Substitutions in an antibody Fv against a nucleotidyltransferase family protein

The target, a nucleotidyltransferase family protein from Alphaproteobacteria: MSAPVDIRPQDLHAVWGVLSAALPKDAQVFVFGSRAKGNAKRASDLDLAVDLGRALSRAERILLAEGFEASDLPYRVDVVDLWDVSESFAAIIEGDKVALAKVEVSG

The starting Fv: VH: QVQLKQSGPGLVQPSQSLSITCTVSGFSLTFSKIHWVRQSPGKGLEWLGLILTIGSEYYSPAFISRLSISEDNSKSQVFFKMNSLQADDTAIYFCARASSESGPYGMDYWGQGTSVTVSS VL: DIVMTQSQKFMSTTVGDRVSITCKASQNVEEFLAWYQQKPGQSPKLLIYSASNRHTGVPDRFTGSGSGTDFTLTISNMQSEDLADYFCQQPGSSLPFTFGGGTKLEIK

The site centred on target Trp83, flanked by the Asp51 to Arg58 stretch and a helix bearing Glu87, Ala90, Ala91 and Glu94. Binder residues are marked HC (heavy chain) or LC (light chain), and unmarked residues belong to the target. Numbering is sequential along each chain, not by an antibody scheme. Every structure and binding outcome here was predicted, and none was measured. Each round modified the working design, meaning the best so far.

Round 1 tried HC p.Leu52Ile/HC p.Tyr58Phe/LC p.Leu95Ile. Both heavy-chain residues had rested on Trp83, the tyrosine also hydrogen-bonding to Asp51 and the Gly53 backbone, while LC Leu95 lay against Gly53. Introducing these substitutions sharply lowered predicted affinity. The variant could not be placed reliably on the target. Losing the tyrosine hydroxyl was a plausible cause, though either isoleucine may have contributed.

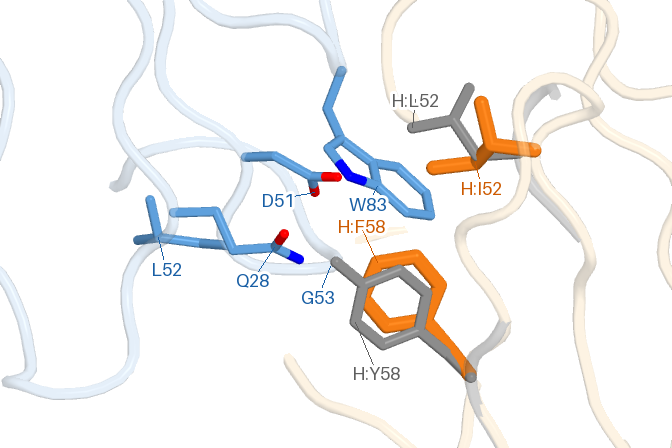
HC p.Tyr58Phe/HC p.Leu52Ile overlaid on the earlier pose, with old side chains gray, new ones orange and target residues, including Asp51, Gly53 and Trp83, blue. Each close-up shows one of several predicted models, with close polar atoms joined by dashes; a bond that most other predictions lack is treated as absent in the text.

Round 2 made HC p.Tyr58Arg/LC p.Phe97Trp, replacing the same tyrosine and a ring that sat against Arg54 and Trp83. With these in place, the binder fell far short of the working design in the prediction. No dependable binding mode emerged. Arginine may have been a poor stand-in for the tyrosine's shape, even near an aspartate, or tryptophan may have crowded Trp83.

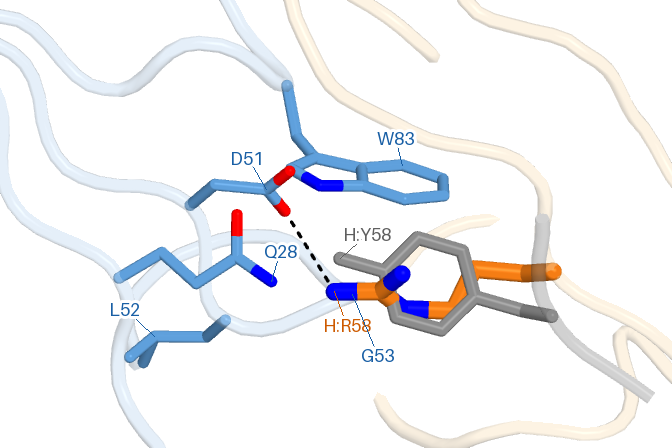
HC p.Tyr58Arg near Gln28, Asp51, Gly53 and Trp83.

Round 3 brought HC p.Gly55Leu/HC p.Ser56Asp/HC p.Pro104Ser. The glycine had grazed Asp51, the serine had hydrogen-bonded to Gln28, and the proline had leaned on Ala55. The variant was expected to bind more weakly than the working design. Its placement was uncertain, but a new carboxylate near Asp51 could have been repelled.

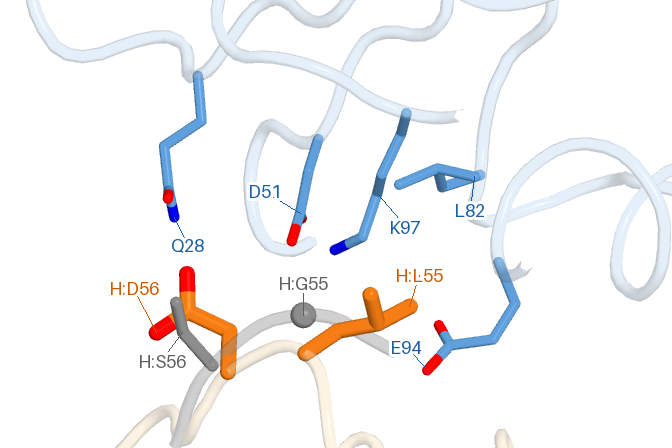
HC p.Gly55Leu/HC p.Ser56Asp overlaid on the earlier pose, near Gln28 and Asp51.

Round 4 tested HC p.Ile54Gly/HC p.Tyr58Phe, again changing the tyrosine at Asp51. HC Ile54 had nestled against Leu82, Ala90 and Glu94, its backbone hydrogen-bonded to Lys97. Computed binding trailed that of the working design by a wide margin. The new contacts could not be trusted, but stripping away both a hydrophobic side chain and a hydroxyl probably undermined the CDR-H2 loop's hold.

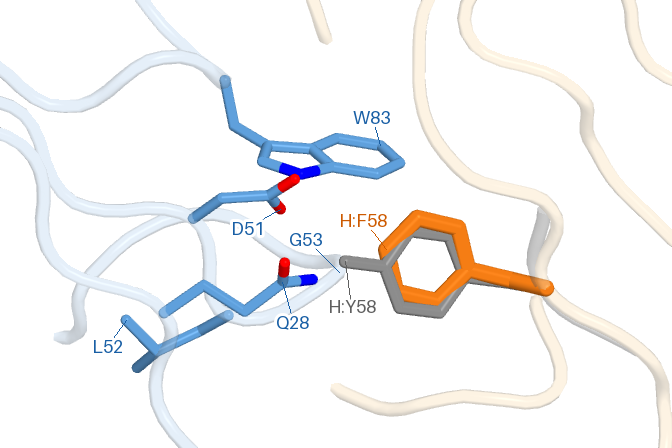
HC p.Tyr58Phe overlaid on the earlier pose, beside Asp51, Gly53 and Trp83.

Round 5 combined HC p.Leu50Phe/HC p.Ser102Gly/LC p.Glu30Lys. The leucine had touched Trp83, the serine had no lasting partner, and the glutamate had hydrogen-bonded to the Arg58 backbone. The binder was now predicted to engage the target much less readily. No clear pose was found. Lysine facing the positive Arg58 and extra bulk at Trp83 were both reasonable suspects.

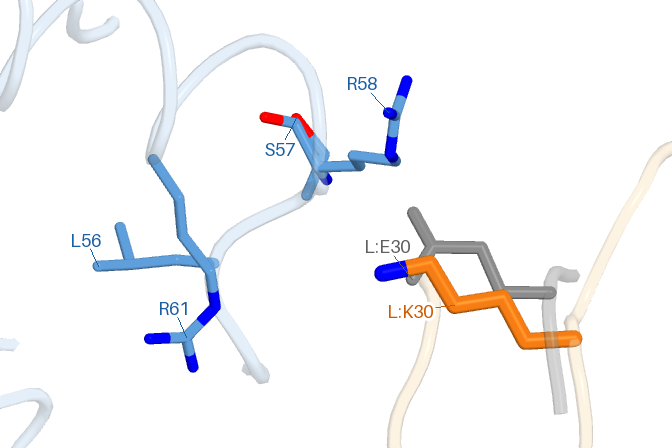
LC p.Glu30Lys near Ser57, Arg58 and Arg61.

Round 6, still built on the starting Fv, made HC p.Leu52Phe/HC p.Gly55Thr/LC p.Leu95Arg. The old residues had met Trp83, Asp51 (only faintly) and Gly53, respectively. Introducing the set greatly raised predicted affinity, and it became the working design. HC Phe52 spanned Asp51, Leu82 and Trp83, while HC Thr55 fitted against Phe30 and hydrogen-bonded to Asp51. LC Arg95 bonded to the backbone of Leu52 and Gly53, as suits a long side chain rich in hydrogen-bond donors. HC Tyr58 left Trp83 and gained Gln28 and Leu52, and HC Pro104 lost Ala55. Fuller packing and better polar pairing likely explained the gain, although no substitution could be credited alone.

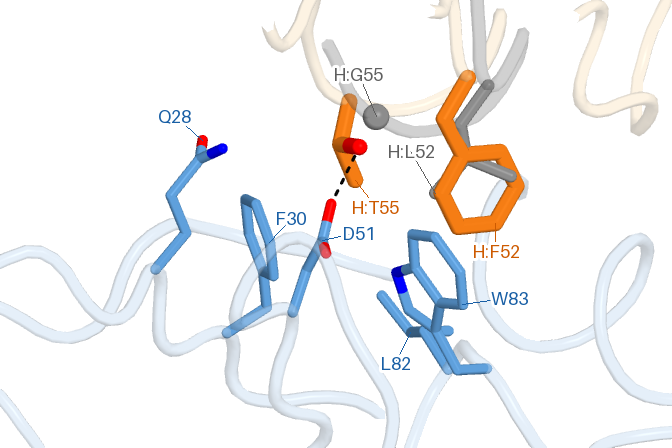
HC p.Leu52Phe/HC p.Gly55Thr with Phe30, Asp51, Leu82 and Trp83.

Round 7 tried LC p.Glu30Gln/LC p.Gly92Glu. LC Glu30 had lain along Ser57 and Arg58, and LC Gly92 had shared a backbone hydrogen bond with Ala55. With these in place, the modelled binder badly underperformed the working design. The bonds to the Arg58 and Ala55 backbones survived, but LC Glu92, now against Trp83, put its charge close to Asp84, which lost its hydrogen bond with HC Tyr105. Repulsion between the acids was a likely cost, perhaps compounded by removing a negative charge near Arg58.

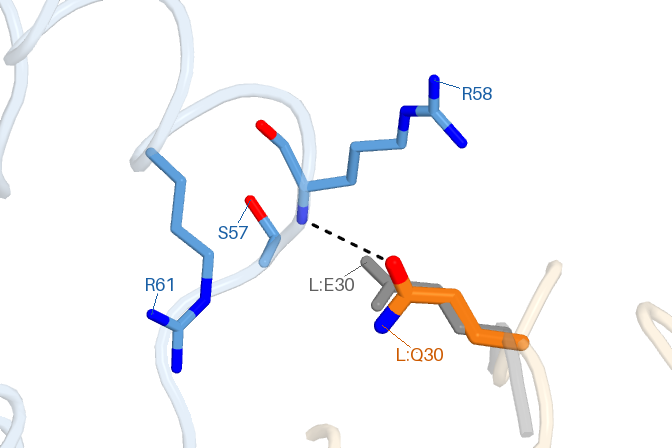
LC p.Glu30Gln beside Ser57, Arg58 and Arg61.

Round 8 made HC p.Phe31Gly/HC p.Ala98Ser. The phenylalanine had covered Glu87, Ala90, Ala91 and Glu94 on the helix, whereas the alanine had no stable contact. The variant was expected to bind more strongly than the working design and replaced it. HC Gly31 only brushed Glu87 and Ala90, HC Ser98 brushed Glu87, and HC Ile54 gained packing against Ala90. The contacts did not readily explain the improvement, though removing the ring may have let neighbouring residues settle against the helix.

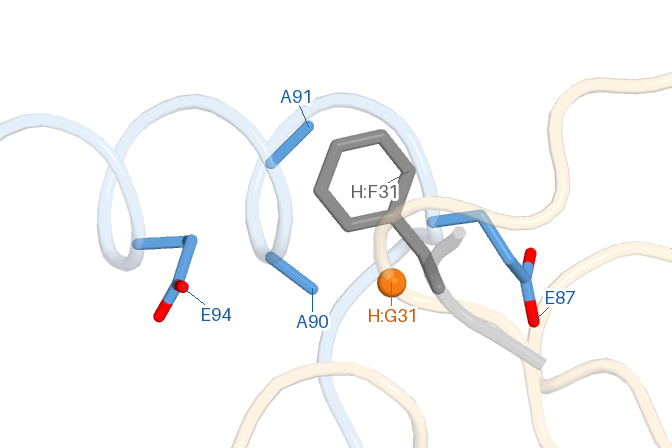
HC p.Phe31Gly opposite Glu87, Ala90, Ala91 and Glu94.

Round 9 tested HC p.Glu57Thr/HC p.Tyr105His/LC p.Pro91Ile. The glutamate had no regular partner, the proline had grazed Trp83, and the tyrosine had rested on Ala55 and Trp83 while hydrogen-bonding to Asp84. Predicted binding resembled that of the working design, which was kept. HC His105 only skimmed the tyrosine's partners, and the other new residues made no steady contact. HC Ser56 lost its bond to Gln28, but HC Lys33 gained one to the Trp83 backbone, possibly offsetting the losses.

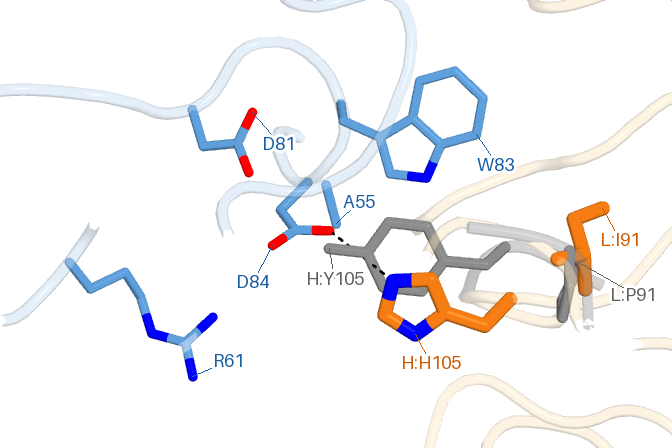
HC p.Tyr105His/LC p.Pro91Ile with Ala55, Trp83 and Asp84.

Round 10 brought HC p.Ser100Val/HC p.Glu101Phe/LC p.Ser94Asp. HC Ser100 had hydrogen-bonded to the Val85 backbone, HC Glu101 had sat near the like-charged Glu87, and LC Ser94 had just reached Arg54. The binder was computed to bind much as before, and the set was not adopted. Valine lost the hydrogen bond, phenylalanine found no lasting contact, and aspartate stayed marginal. Relief of repulsion may have balanced the lost bond, or neither mattered much.

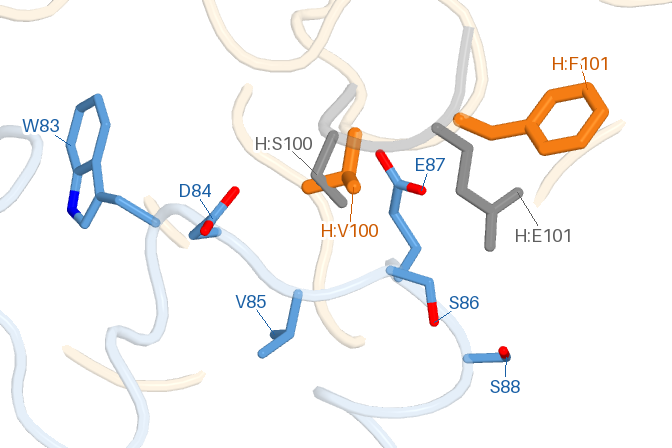
HC p.Ser100Val/HC p.Glu101Phe near Val85, Ser86 and Glu87.

Round 11 combined HC p.Lys33Ala/HC p.Tyr105Thr/LC p.Glu30Gly. The lysine and tyrosine had both lined Trp83, and the glutamate had held Ser57 and Arg58. Introducing these substitutions steeply lowered predicted affinity. No convincing complex was obtained. Shortening all these side chains together probably removed too much support around Trp83 and Arg58.

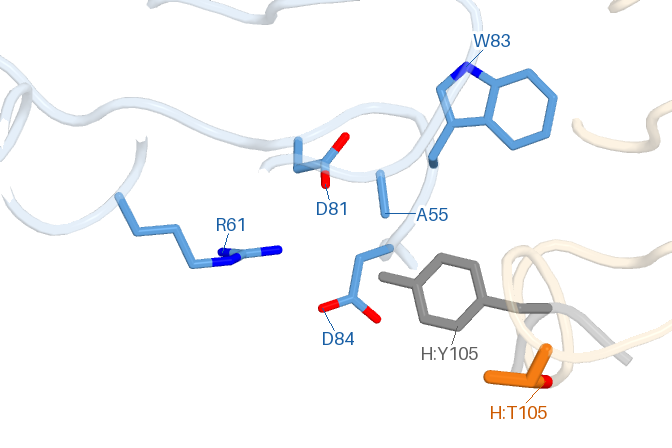
HC p.Tyr105Thr near Ala55, Trp83 and Asp84.

Round 12 made HC p.Phe52Tyr/HC p.Tyr58Leu. HC Phe52 had bridged Asp51, Leu82 and Trp83, and HC Tyr58 had lain along Asp51 to Gly53, hydrogen-bonding to Gln28 and Asp51. With this pair in place, the binder was predicted to underperform the working design. HC Tyr52 bonded to the Leu82 backbone but left Asp51, and HC Leu58 touched Gly53 and Trp83 without hydrogen bonds. HC Thr55 also lost Phe30, and HC Ser56 lost Gln28. The new bond apparently could not repay the damage around Gln28 and Asp51.

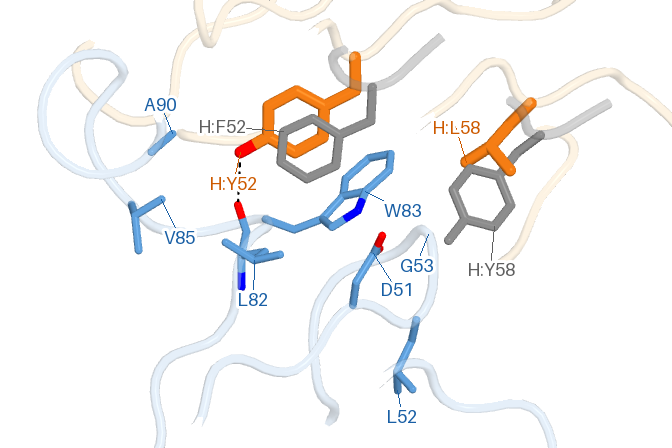
HC p.Phe52Tyr/HC p.Tyr58Leu with Asp51, Gly53, Leu82 and Trp83.

Round 13 tried HC p.Gly31Tyr/HC p.Thr55Tyr. The glycine had scarcely met the helix, and the threonine had engaged Phe30 and Asp51. The variant was expected to show weaker binding than the working design. Both tyrosines packed against the helix and hydrogen-bonded to it, but the threonine's contacts vanished, HC Phe52 left Asp51, and HC Ile54 lost Ala90 and Lys97. The large rings seemingly disturbed a better arrangement of CDR-H2, despite new bonds from HC Ser56 and HC Glu101.

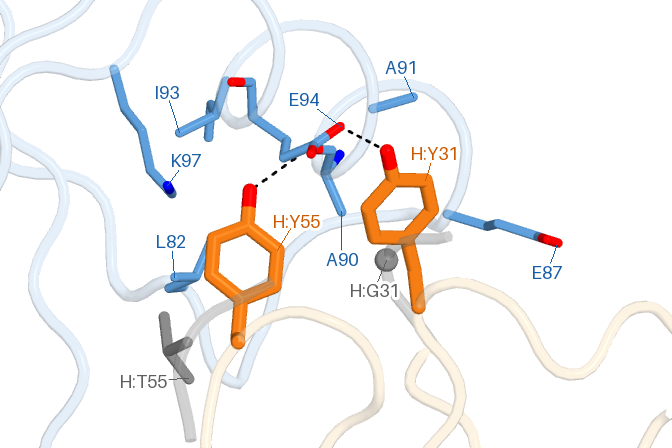
HC p.Gly31Tyr/HC p.Thr55Tyr with Leu82, Ala90, Glu94 and Lys97.

Round 14 tested HC p.Glu57Thr/LC p.Pro91Ile, where the only previous contact had been the proline's light touch on Trp83. Modelled binding resembled that of the working design, which stayed. Neither new residue engaged the target steadily, and HC Ser56 lost its bond to Gln28, suggesting that this bond was dispensable.

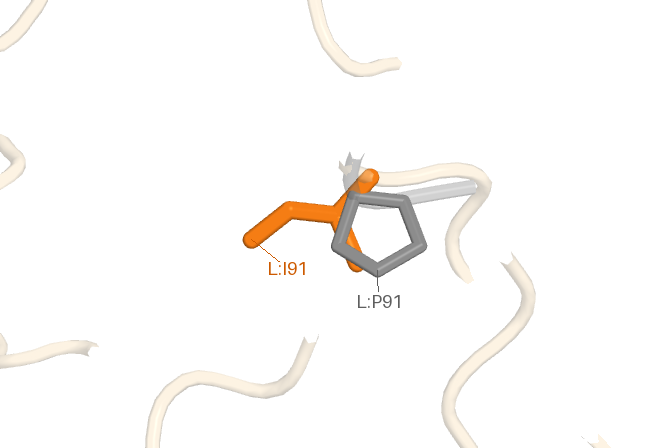
LC p.Pro91Ile, with no target residue near enough to draw.

Round 15 paired HC p.Tyr105His/LC p.Pro91Ile, changing that proline along with the tyrosine that touched Ala55, Trp83 and Asp84. The binder was predicted to bind about as before, so the working design stood. The histidine again made only glancing contact, and HC Lys33 again bonded to the Trp83 backbone. A smaller ring therefore seemed acceptable here.

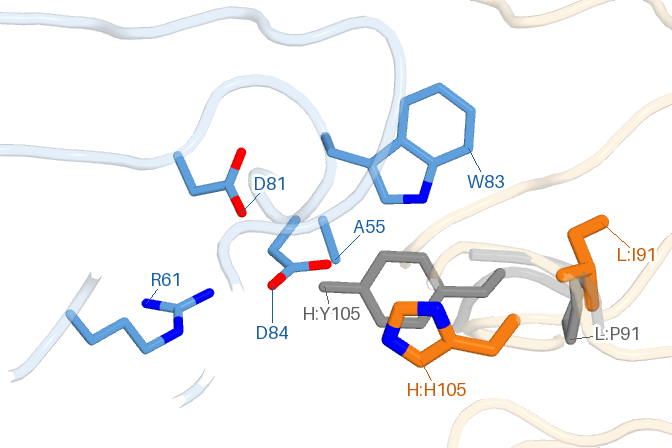
HC p.Tyr105His/LC p.Pro91Ile near Ala55, Trp83 and Asp84.

The best design overall came from round 8 and was predicted to bind far better than the start. It carried HC p.Phe31Gly/HC p.Leu52Phe/HC p.Gly55Thr/HC p.Ala98Ser/LC p.Leu95Arg.

Its sequence: VH: QVQLKQSGPGLVQPSQSLSITCTVSGFSLTGSKIHWVRQSPGKGLEWLGLIFTITSEYYSPAFISRLSISEDNSKSQVFFKMNSLQADDTAIYFCARSSSESGPYGMDYWGQGTSVTVSS VL: DIVMTQSQKFMSTTVGDRVSITCKASQNVEEFLAWYQQKPGQSPKLLIYSASNRHTGVPDRFTGSGSGTDFTLTISNMQSEDLADYFCQQPGSSRPFTFGGGTKLEIK

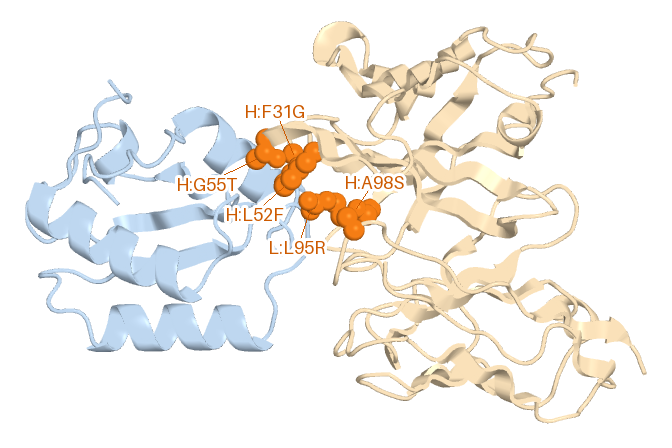
The whole final complex, with the target pale blue, the binder pale orange and side chains that differ from the start as orange spheres.

The predictions favored a binder that surrounded Trp83 with nonpolar surface, from HC Leu50, HC Phe52, LC Phe97 and the long side chain of HC Lys33, plus tyrosine or histidine at HC 105. They also favored hydrogen-bonding partners for Gln28 and Asp51 to Gly53: a small hydroxyl residue at HC 55, arginine at LC 95 and tyrosine at HC 58, which was never replaced without a predicted loss. Hydrophobic HC Ile54 covered Leu82 and the helix, the better designs had glycine at HC 31, and acidic LC Glu30 and LC Glu31 met Arg58, the latter through a salt bridge.

The predictions disfavored new acids near Asp51 or Asp84, a positive charge facing Arg58, large rings at HC 31 and HC 55, and trimming HC Ile54 or the side chains around Trp83. Because substitutions always came in groups, each of these preferences remained an inference.